# Shaping a minibinder against a Parapedobacter cAMP-binding domain

One arginine of the target stands out in the starting complex, where it forms salt bridges with a cluster of acidic residues on a single binder helix. Beside it lie a hydrophobic patch and an exposed strand edge. The target is a Parapedobacter cAMP-binding domain, of the kind found in CRP or in regulatory subunits of cAMP-dependent protein kinases, and the binder is a helical protein of 63 residues.

Target sequence: MNRFINYIHQRIPLSAPAKAFIRRHSRVLVYDRFAHFMTPEVRMPYWCVVLDGLACGYTLDADGQRHIRWFAKEMQGFAGLRHLYTPKQAEHYIQFTEVTTILCIRASHMREGKERFTEVSELLHLMNQRYKERQDKLINVLQQTLAYDRYVRFLTDFPELAKRITPEQQMDFINIARPTYFRVQKQYLTDK

Starting binder: MLTKEEALELFSGLREDQREDAEEFLTYAAEYSENGLITPAEIEFFKQFPKNWDEELNEKYLN

Computed backbone of the complex, before any changes:
Amino acid sequence: MNRFINYIHQRIPLSAPAKAFIRRHSRVLVYDRFAHFMTPEVRMPYWCVVLDGLACGYTLDADGQRHIRWFAKEMQGFAGLRHLYTPKQAEHYIQFTEVTTILCIRASHMREGKERFTEVSELLHLMNQRYKERQDKLINVLQQTLAYDRYVRFLTDFPELAKRITPEQQMDFINIARPTYFRVQKQYLTDK
Amino acid sequence: MLTKEEALELFSGLREDQREDAEEFLTYAAEYSENGLITPAEIEFFKQFPKNWDEELNEKYLN
């Protein structure tokens, strides 16, 4: 039994033809830790879901500092398609922070599926809504003025991610400089 | 730098389903370019895509 199709079916009932369409057009790939799926120079016209592992999207600022914009863990989606009307230079790197297995569907097939099946359209909406919810949590973290409060909010809102990513990844995700990160972490552990 | 047609030739030896992926990738890359040309970086990136394709996991997860 296909675990991805079951995961979706529990949330959005899928007709037999919609399940068959997804199975027919899905491909499973494995990437090594730190491999890139996409760079700003290369567009990957695929809609993807993480089956096992962890992916992130990041940008580099003018000083070469990494800013991690999102993570996608198991059963969370990401896309190589640009849905933004922004300049090409504003686009992300997509990198796997663990050995990662993904399910991919070509953009043209997802567009076809959206047009043919209401439940495929609902699947895309659900995945976009969940992405927006994760990004809203990150915004709430980043809006904490004091670094200690930002660190504590990160642990509260992203508890699994906090245990799963490195200090450097946390720093670049919640925008805390290295000396400050270790100071607030020490303060947190002492106060507990 | 290659046209879409020239770049497609580099993938002519792939099996049919992989050639379909290559064509969609190259169509998209050409569409986003200023001049319809495909960069060496784009070609190299897509050459890696079939290598990461895992047929055993496809059978396990999809069948």

All structures and outcomes here are model predictions, untested by experiment. Each mutant is made from, and compared with, the baseline, meaning the best design so far. Target residues are marked as such, and all others belong to the binder.

## The arginine and the strand edge

The first mutant changes Glu24 to Pro and Asp54 to Pro. Glu24, in helix 2, pairs with that arginine, target Arg106, and hydrogen-bonds to target Ser108. Asp54, in a loop, bonds backbone to backbone with target Val28. In simulations, the mutant is predicted to bind far less favorably than the baseline, and no reliable pose emerges. Proline lacks an amide hydrogen and restricts the backbone, so it could disrupt either site.

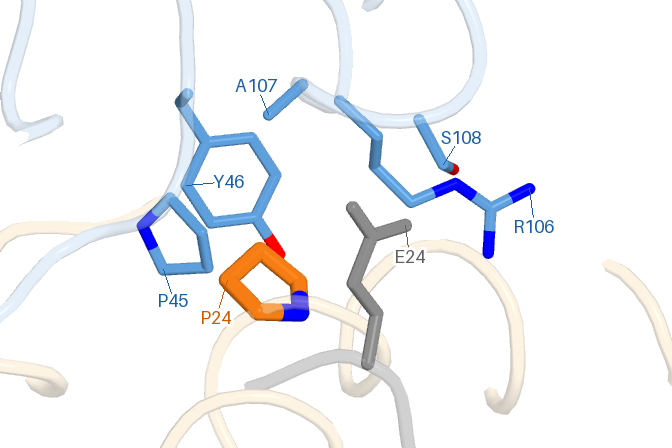
Glu24 to Pro, overlaid on the earlier pose, with the old side chain gray, the new one orange, and target Pro45, Tyr46, Arg106, Ala107 and Ser108 blue. Here and below, any dashes link polar atoms that lie close in one sampled model; the text goes by what most predictions agree on, which may be fewer bonds.

Glu24 to Asp and Asp54 to Glu keep the charges at those same contacts while altering side-chain length. Predicted affinity drops sharply, and the binder's placement becomes uncertain. Charge alone is apparently not enough at one or both positions.

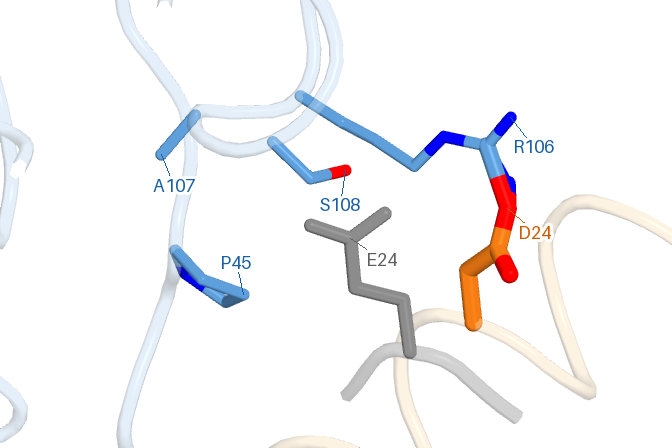
Glu24 to Asp, beside target Pro45, Arg106, Ala107 and Ser108.

## The hydrophobic patch and its borders

Phe45 to Tyr comes with Asn58 to Ser. Phe45, in helix 3, rests on the target loop from His36 to Val42, while Asn58, in helix 4, bonds to the backbone of target Val28. The modelled interface is likely as good as the baseline's, and neither substitution is kept. Tyr45 hydrogen-bonds to the backbone of target His36 and Phe37, and Ser58 preserves its predecessor's bond. The added bonds may only repay the cost of burying a hydroxyl.

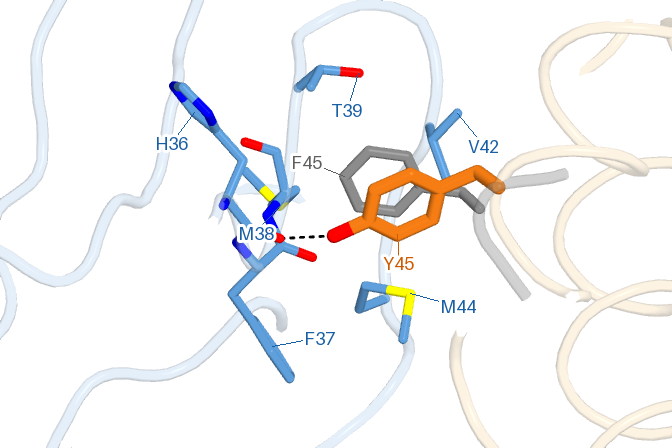
Phe45 to Tyr, among target His36, Phe37, Met38, Thr39, Val42 and Met44.

Glu42 to Asp and Phe46 to Tyr alter helix 3, where Glu42 grazes target Glu41 and Val42, and Phe46 grazes target Tyr46. The mutant is predicted to bind less favorably than the baseline. It has no dependable pose, so contacts cannot explain the loss.

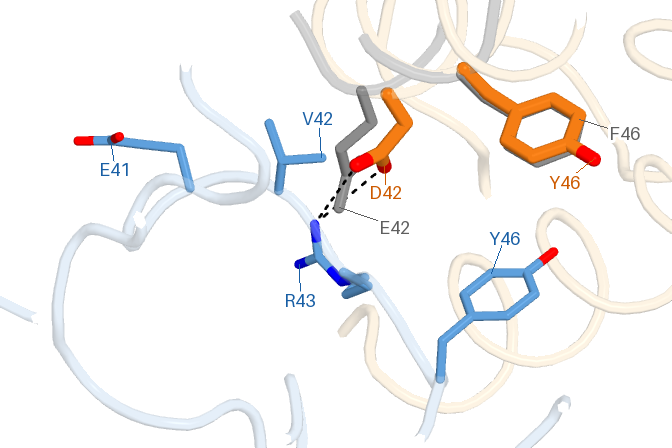
Phe46 to Tyr and Glu42 to Asp, near target Glu41, Val42, Arg43 and Tyr46.

## Polar contacts around the patch

Asp54 to Asn removes the charge from the loop residue whose backbone pairs with target Val28. Predicted affinity rises, and this mutant becomes the baseline. Asn54 keeps the bond and now lies against target Val30. Trp53 gains contact with target Leu29, and the Leu62 backbone bonds to target Arg23. A neutral amide probably sits more comfortably beside valines than a carboxylate does.

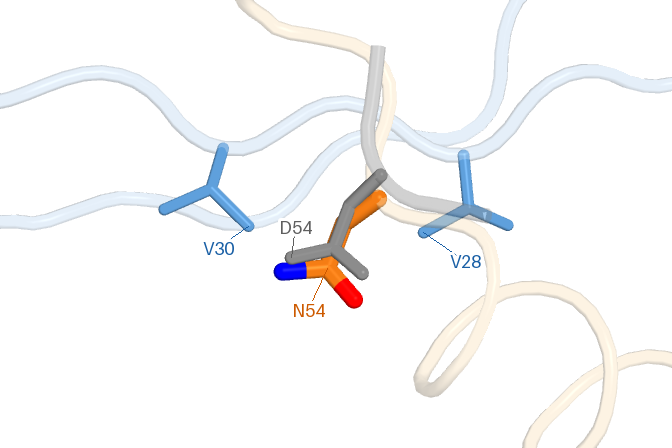
Asp54 to Asn, beside target Val28 and Val30.

Asp21 to Glu lengthens a helix 2 acid that bonds to target Tyr46 and pairs with target Arg106. The computed interface is likely equal to the baseline's, so Asp21 stays. Glu21 keeps both interactions, and Phe25 gains contact with target Pro45, but Glu20 loses its salt bridge and nearby hydrogen bonds disappear. The gains and losses may cancel.

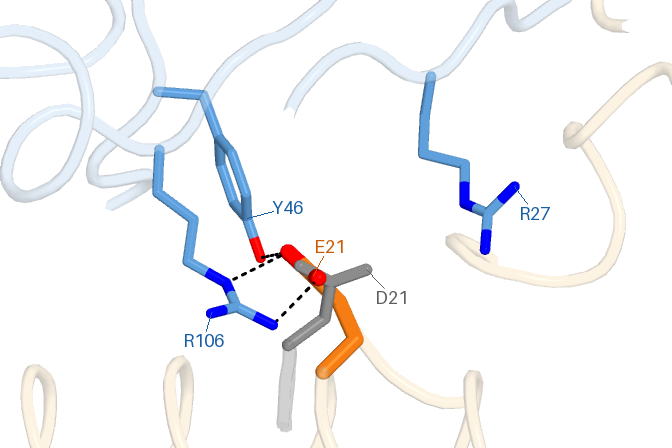
Asp21 to Glu, with target Arg27, Tyr46 and Arg106.

Glu42 to His accompanies Asn58 to Tyr. In this baseline, Glu42 leans on target Val42 and Asn58 bonds to target Val28. Modelled binding is more favorable, and both substitutions are carried forward. His42 bonds to the backbone of target Glu41. Tyr58 covers target Ser26 and Val28 and bonds to the backbone of target Arg23, while Leu62 gains packing against target Ile5 and Arg23. Either relief of charge repulsion or the broader aromatic contact could be responsible.

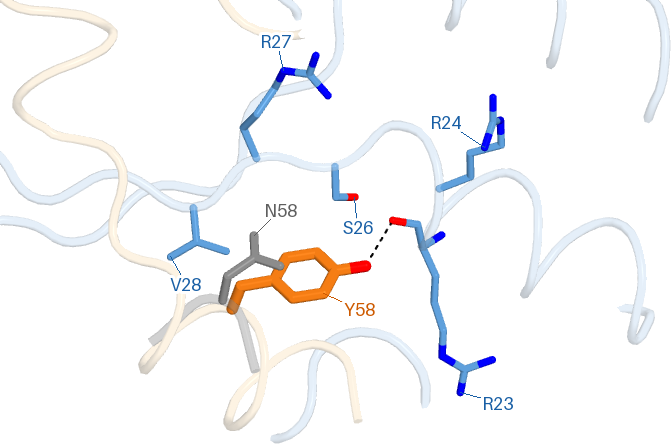
Asn58 to Tyr, near target Arg23, Arg24, Ser26, Arg27 and Val28.

## Helix 4 and the flanks of the site

Asn63 to Asp changes the binder's terminal residue, whose backbone bonds to target Arg3. Predicted affinity is flat, and the baseline stands. Asp63 only brushes that arginine, so the added charge probably remains in solvent.

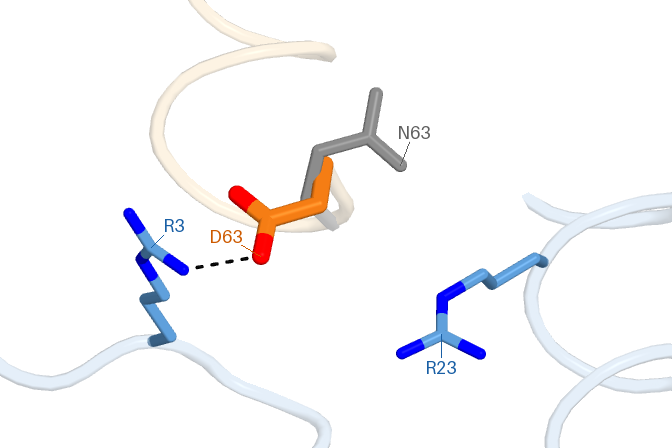
Asn63 to Asp, near target Arg3 and Arg23.

Leu57 to Arg and Tyr61 to His both sit in helix 4. Leu57 skims target Val28, Val30 and Thr101, while Tyr61 contacts target Leu51 and pairs its backbone with target Phe4. The modelled interface is likely worse than the baseline's. Arg57 gains a hydrogen bond to target Thr101, but His61 lacks the backbone pairing, and Trp53 and Leu62 lose some packing. The new bond seemingly cannot offset a less well seated helix.

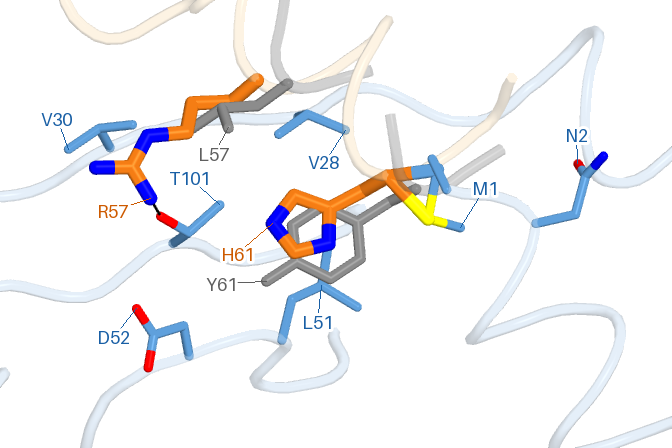
Tyr61 to His and Leu57 to Arg, with target residues including Val28, Val30, Leu51 and Thr101.

Glu20 to Asp shortens a salt-bridge partner of target Arg106, and Leu62 to Asn replaces a side chain nestled among target Ile5, Arg23, Ser26 and Leu103. Predicted affinity falls steeply. Both new residues make only glancing contact, and Tyr61 loses its backbone bond. Shorter reach at position 20 and lost hydrophobic packing at position 62 are both plausible causes.

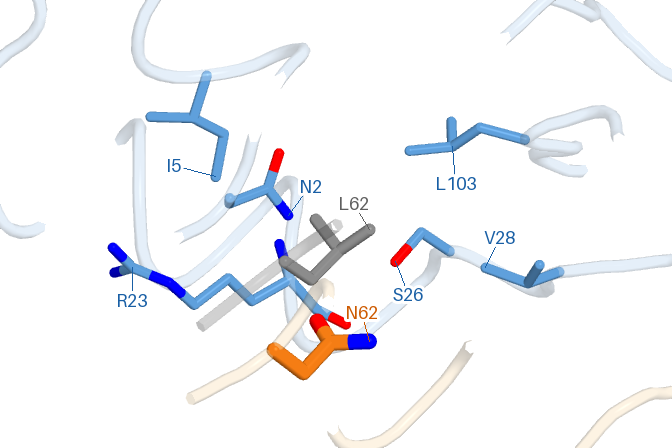
Leu62 to Asn, among target Asn2, Ile5, Arg23, Ser26, Val28 and Leu103.

Tyr32 to His is paired with Leu57 to Phe. Tyr32, in helix 2, bonds to the backbone of target Leu84 and touches target Lys88, whereas Leu57 is only lightly engaged. In simulations, computed binding is much less favorable than the baseline's. His32 loses the bond. Phe57 settles on target Val30 and Thr101, but Leu62 sheds contacts. Both mutants with a larger residue 57 disturb Leu62, hinting at crowding, though neither isolates that effect.

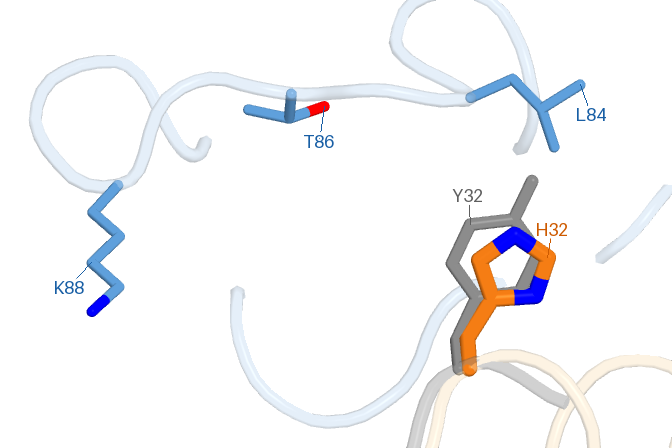
Tyr32 to His, near target Leu84, Thr86 and Lys88.

## The central faces of helices 2 and 3

Phe49 to Tyr comes with Tyr61 to Leu. Phe49, in helix 3, sits among target Leu29, Phe37, Met44 and Tyr46, and Tyr61 meets target Phe4 and Leu51. The computed interface is likely far worse than the baseline's, with no trustworthy pose. A hydroxyl may fit poorly in that nonpolar pocket, or the loss of the ring at position 61 may matter.

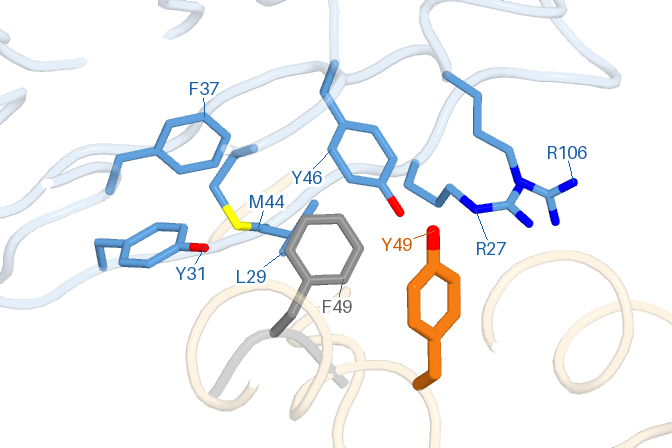
Phe49 to Tyr, overlaid on the earlier pose, with target residues including Leu29, Phe37, Met44 and Tyr46.

Glu24 to Leu and Asn54 to Phe make two polar positions hydrophobic. Glu24 currently touches target Arg106 and Ser108, and Asn54 lies along target Val28 and Val30. Predicted affinity plunges, and the binder cannot be placed with confidence. Asp and Asn readily adopt turn conformations that other residues disfavor, which might explain a preference for them at position 54.

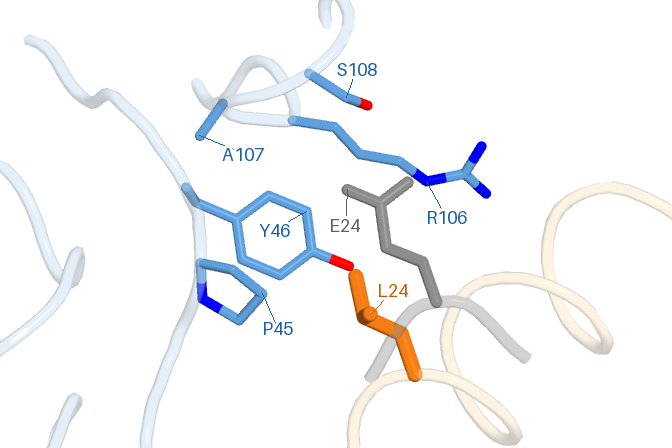
Glu24 to Leu, beside target Pro45, Tyr46, Arg106, Ala107 and Ser108.

Asp21 to Glu returns, now with Phe45 to Leu. Asp21 engages target Arg27, Tyr46 and Arg106, and Phe45 covers the target loop from His36 to Met44. The mutant is predicted to bind more favorably and becomes the baseline. Leu45 touches the same residues as the ring did, Glu21 holds target Tyr46 and Arg106, and Glu24 takes over Glu20's salt bridge. Glu21 alone made little difference earlier, which suggests that leucine fits the loop better, but the background has changed since then.

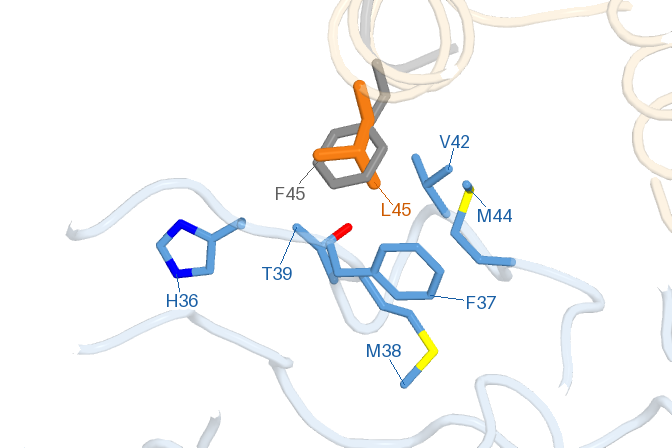
Phe45 to Leu, among target His36, Phe37, Met38, Thr39, Val42 and Met44.

Glu24 to Trp replaces an acid now paired with target Arg106. The modelled interface is likely on a par with the baseline's, and Glu24 stays. Trp24 spreads over target Pro45, Tyr46 and Arg106, perhaps trading the salt bridge for packing of similar worth. Since an acid is dispensable here, suspicion for the earlier paired losses shifts toward position 54.

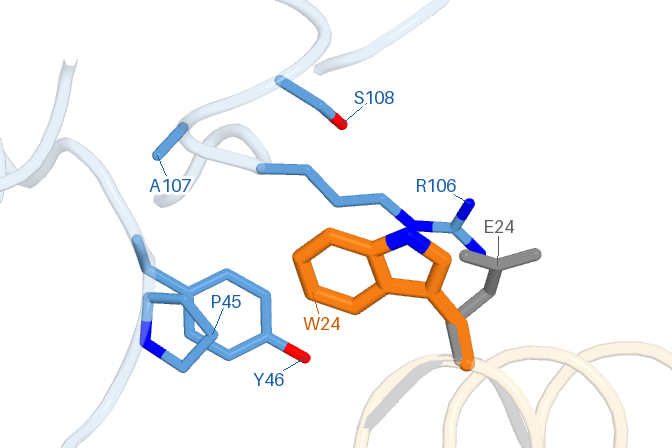
Glu24 to Trp, beside target Pro45, Tyr46, Arg106, Ala107 and Ser108.

## Along helix 3 and its neighbors

Asn52 to Leu changes the end of helix 3, where Asn52 touches target Leu29 and uses both backbone and side chain to bond to the backbone of target Val30. In simulations, predicted binding is far less favorable than the baseline's. Leu52 keeps the backbone pairing and contacts target Leu29 and Tyr31, but the side-chain bond is gone, and Phe46 and Phe49 lose some packing. The strand edge probably needs a polar partner here.

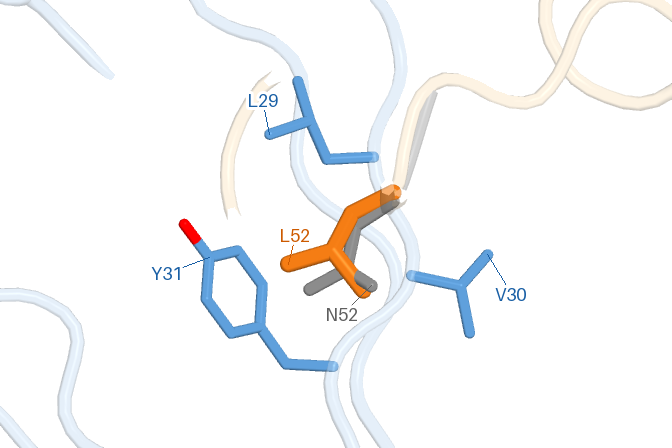
Asn52 to Leu, against target Leu29, Val30 and Tyr31.

Ala41 to Lys replaces a small helix 3 residue touching target Glu41, while Asn52 to Met replaces the same strand-bonding amide. Predicted affinity is sharply down. Lys41 scarcely meets the target and forms no salt bridge. Met52 behaves like Leu52, so the missing side-chain bond is again a likely cause.

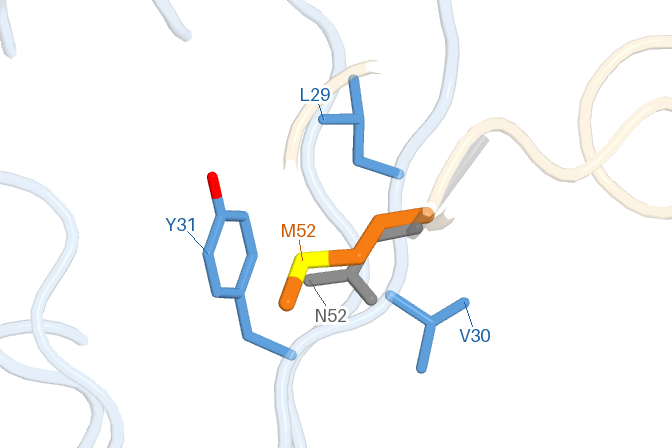
Asn52 to Met, against target Leu29, Val30 and Tyr31.

Glu21 to Lys reverses the charge facing target Tyr46 and Arg106, and Phe46 to Met replaces a ring now resting on target Met44. The computed interface is likely much worse than the baseline's, and no convincing pose appears. Repulsion between lysine and the arginine is a reasonable guess, though Met46 may contribute.

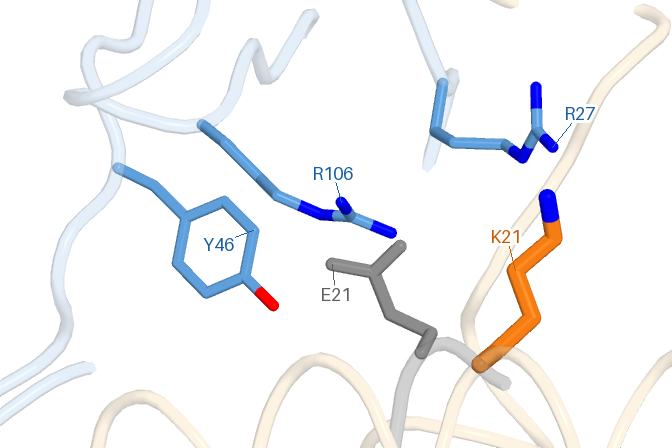
Glu21 to Lys, overlaid on the earlier pose, with target Arg27, Tyr46 and Arg106.

## The whole interface

The best design carries Asp21 to Glu, Glu42 to His, Phe45 to Leu, Asp54 to Asn and Asn58 to Tyr. It is predicted to bind far better than the starting design, with a confidently modelled interface.

Final binder: MLTKEEALELFSGLREDQREEAEEFLTYAAEYSENGLITPAHIELFKQFPKNWNEELYEKYLN

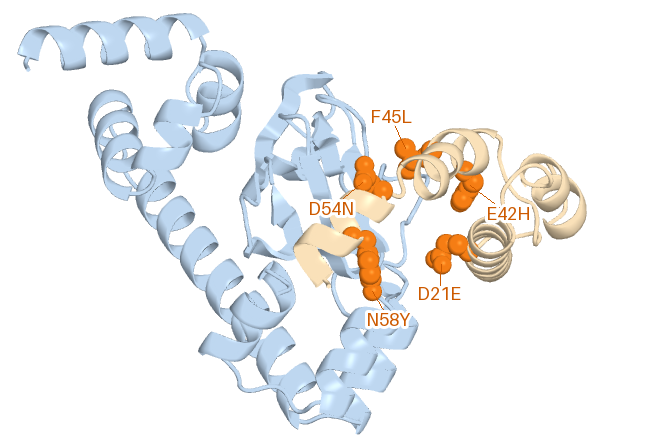
The final complex, with the target pale blue, the binder pale orange, and side chains that differ from the start as orange spheres.

The predictions favor a hydrophobic center, with Phe25, Leu45, Phe46 and Phe49 gathered around target Met44. Beside it, they favor an acid at position 21 facing target Tyr46 and Arg106, while position 24 accepts either Glu or Trp. Along the target strand from Val28 to Val30, they favor small neutral amides, and Asn52 and Asn54 have the clearest support from single substitutions.

At the flanks, where the evidence comes from paired substitutions, the models prefer His42, tyrosines at positions 32, 58 and 61, and a nonpolar Leu62. They argue against hydrophobic replacements for Asn52 and, less certainly, against a positive charge at 21, proline or larger side chains at 54, extra bulk at 57, and added polarity at 49 or 62.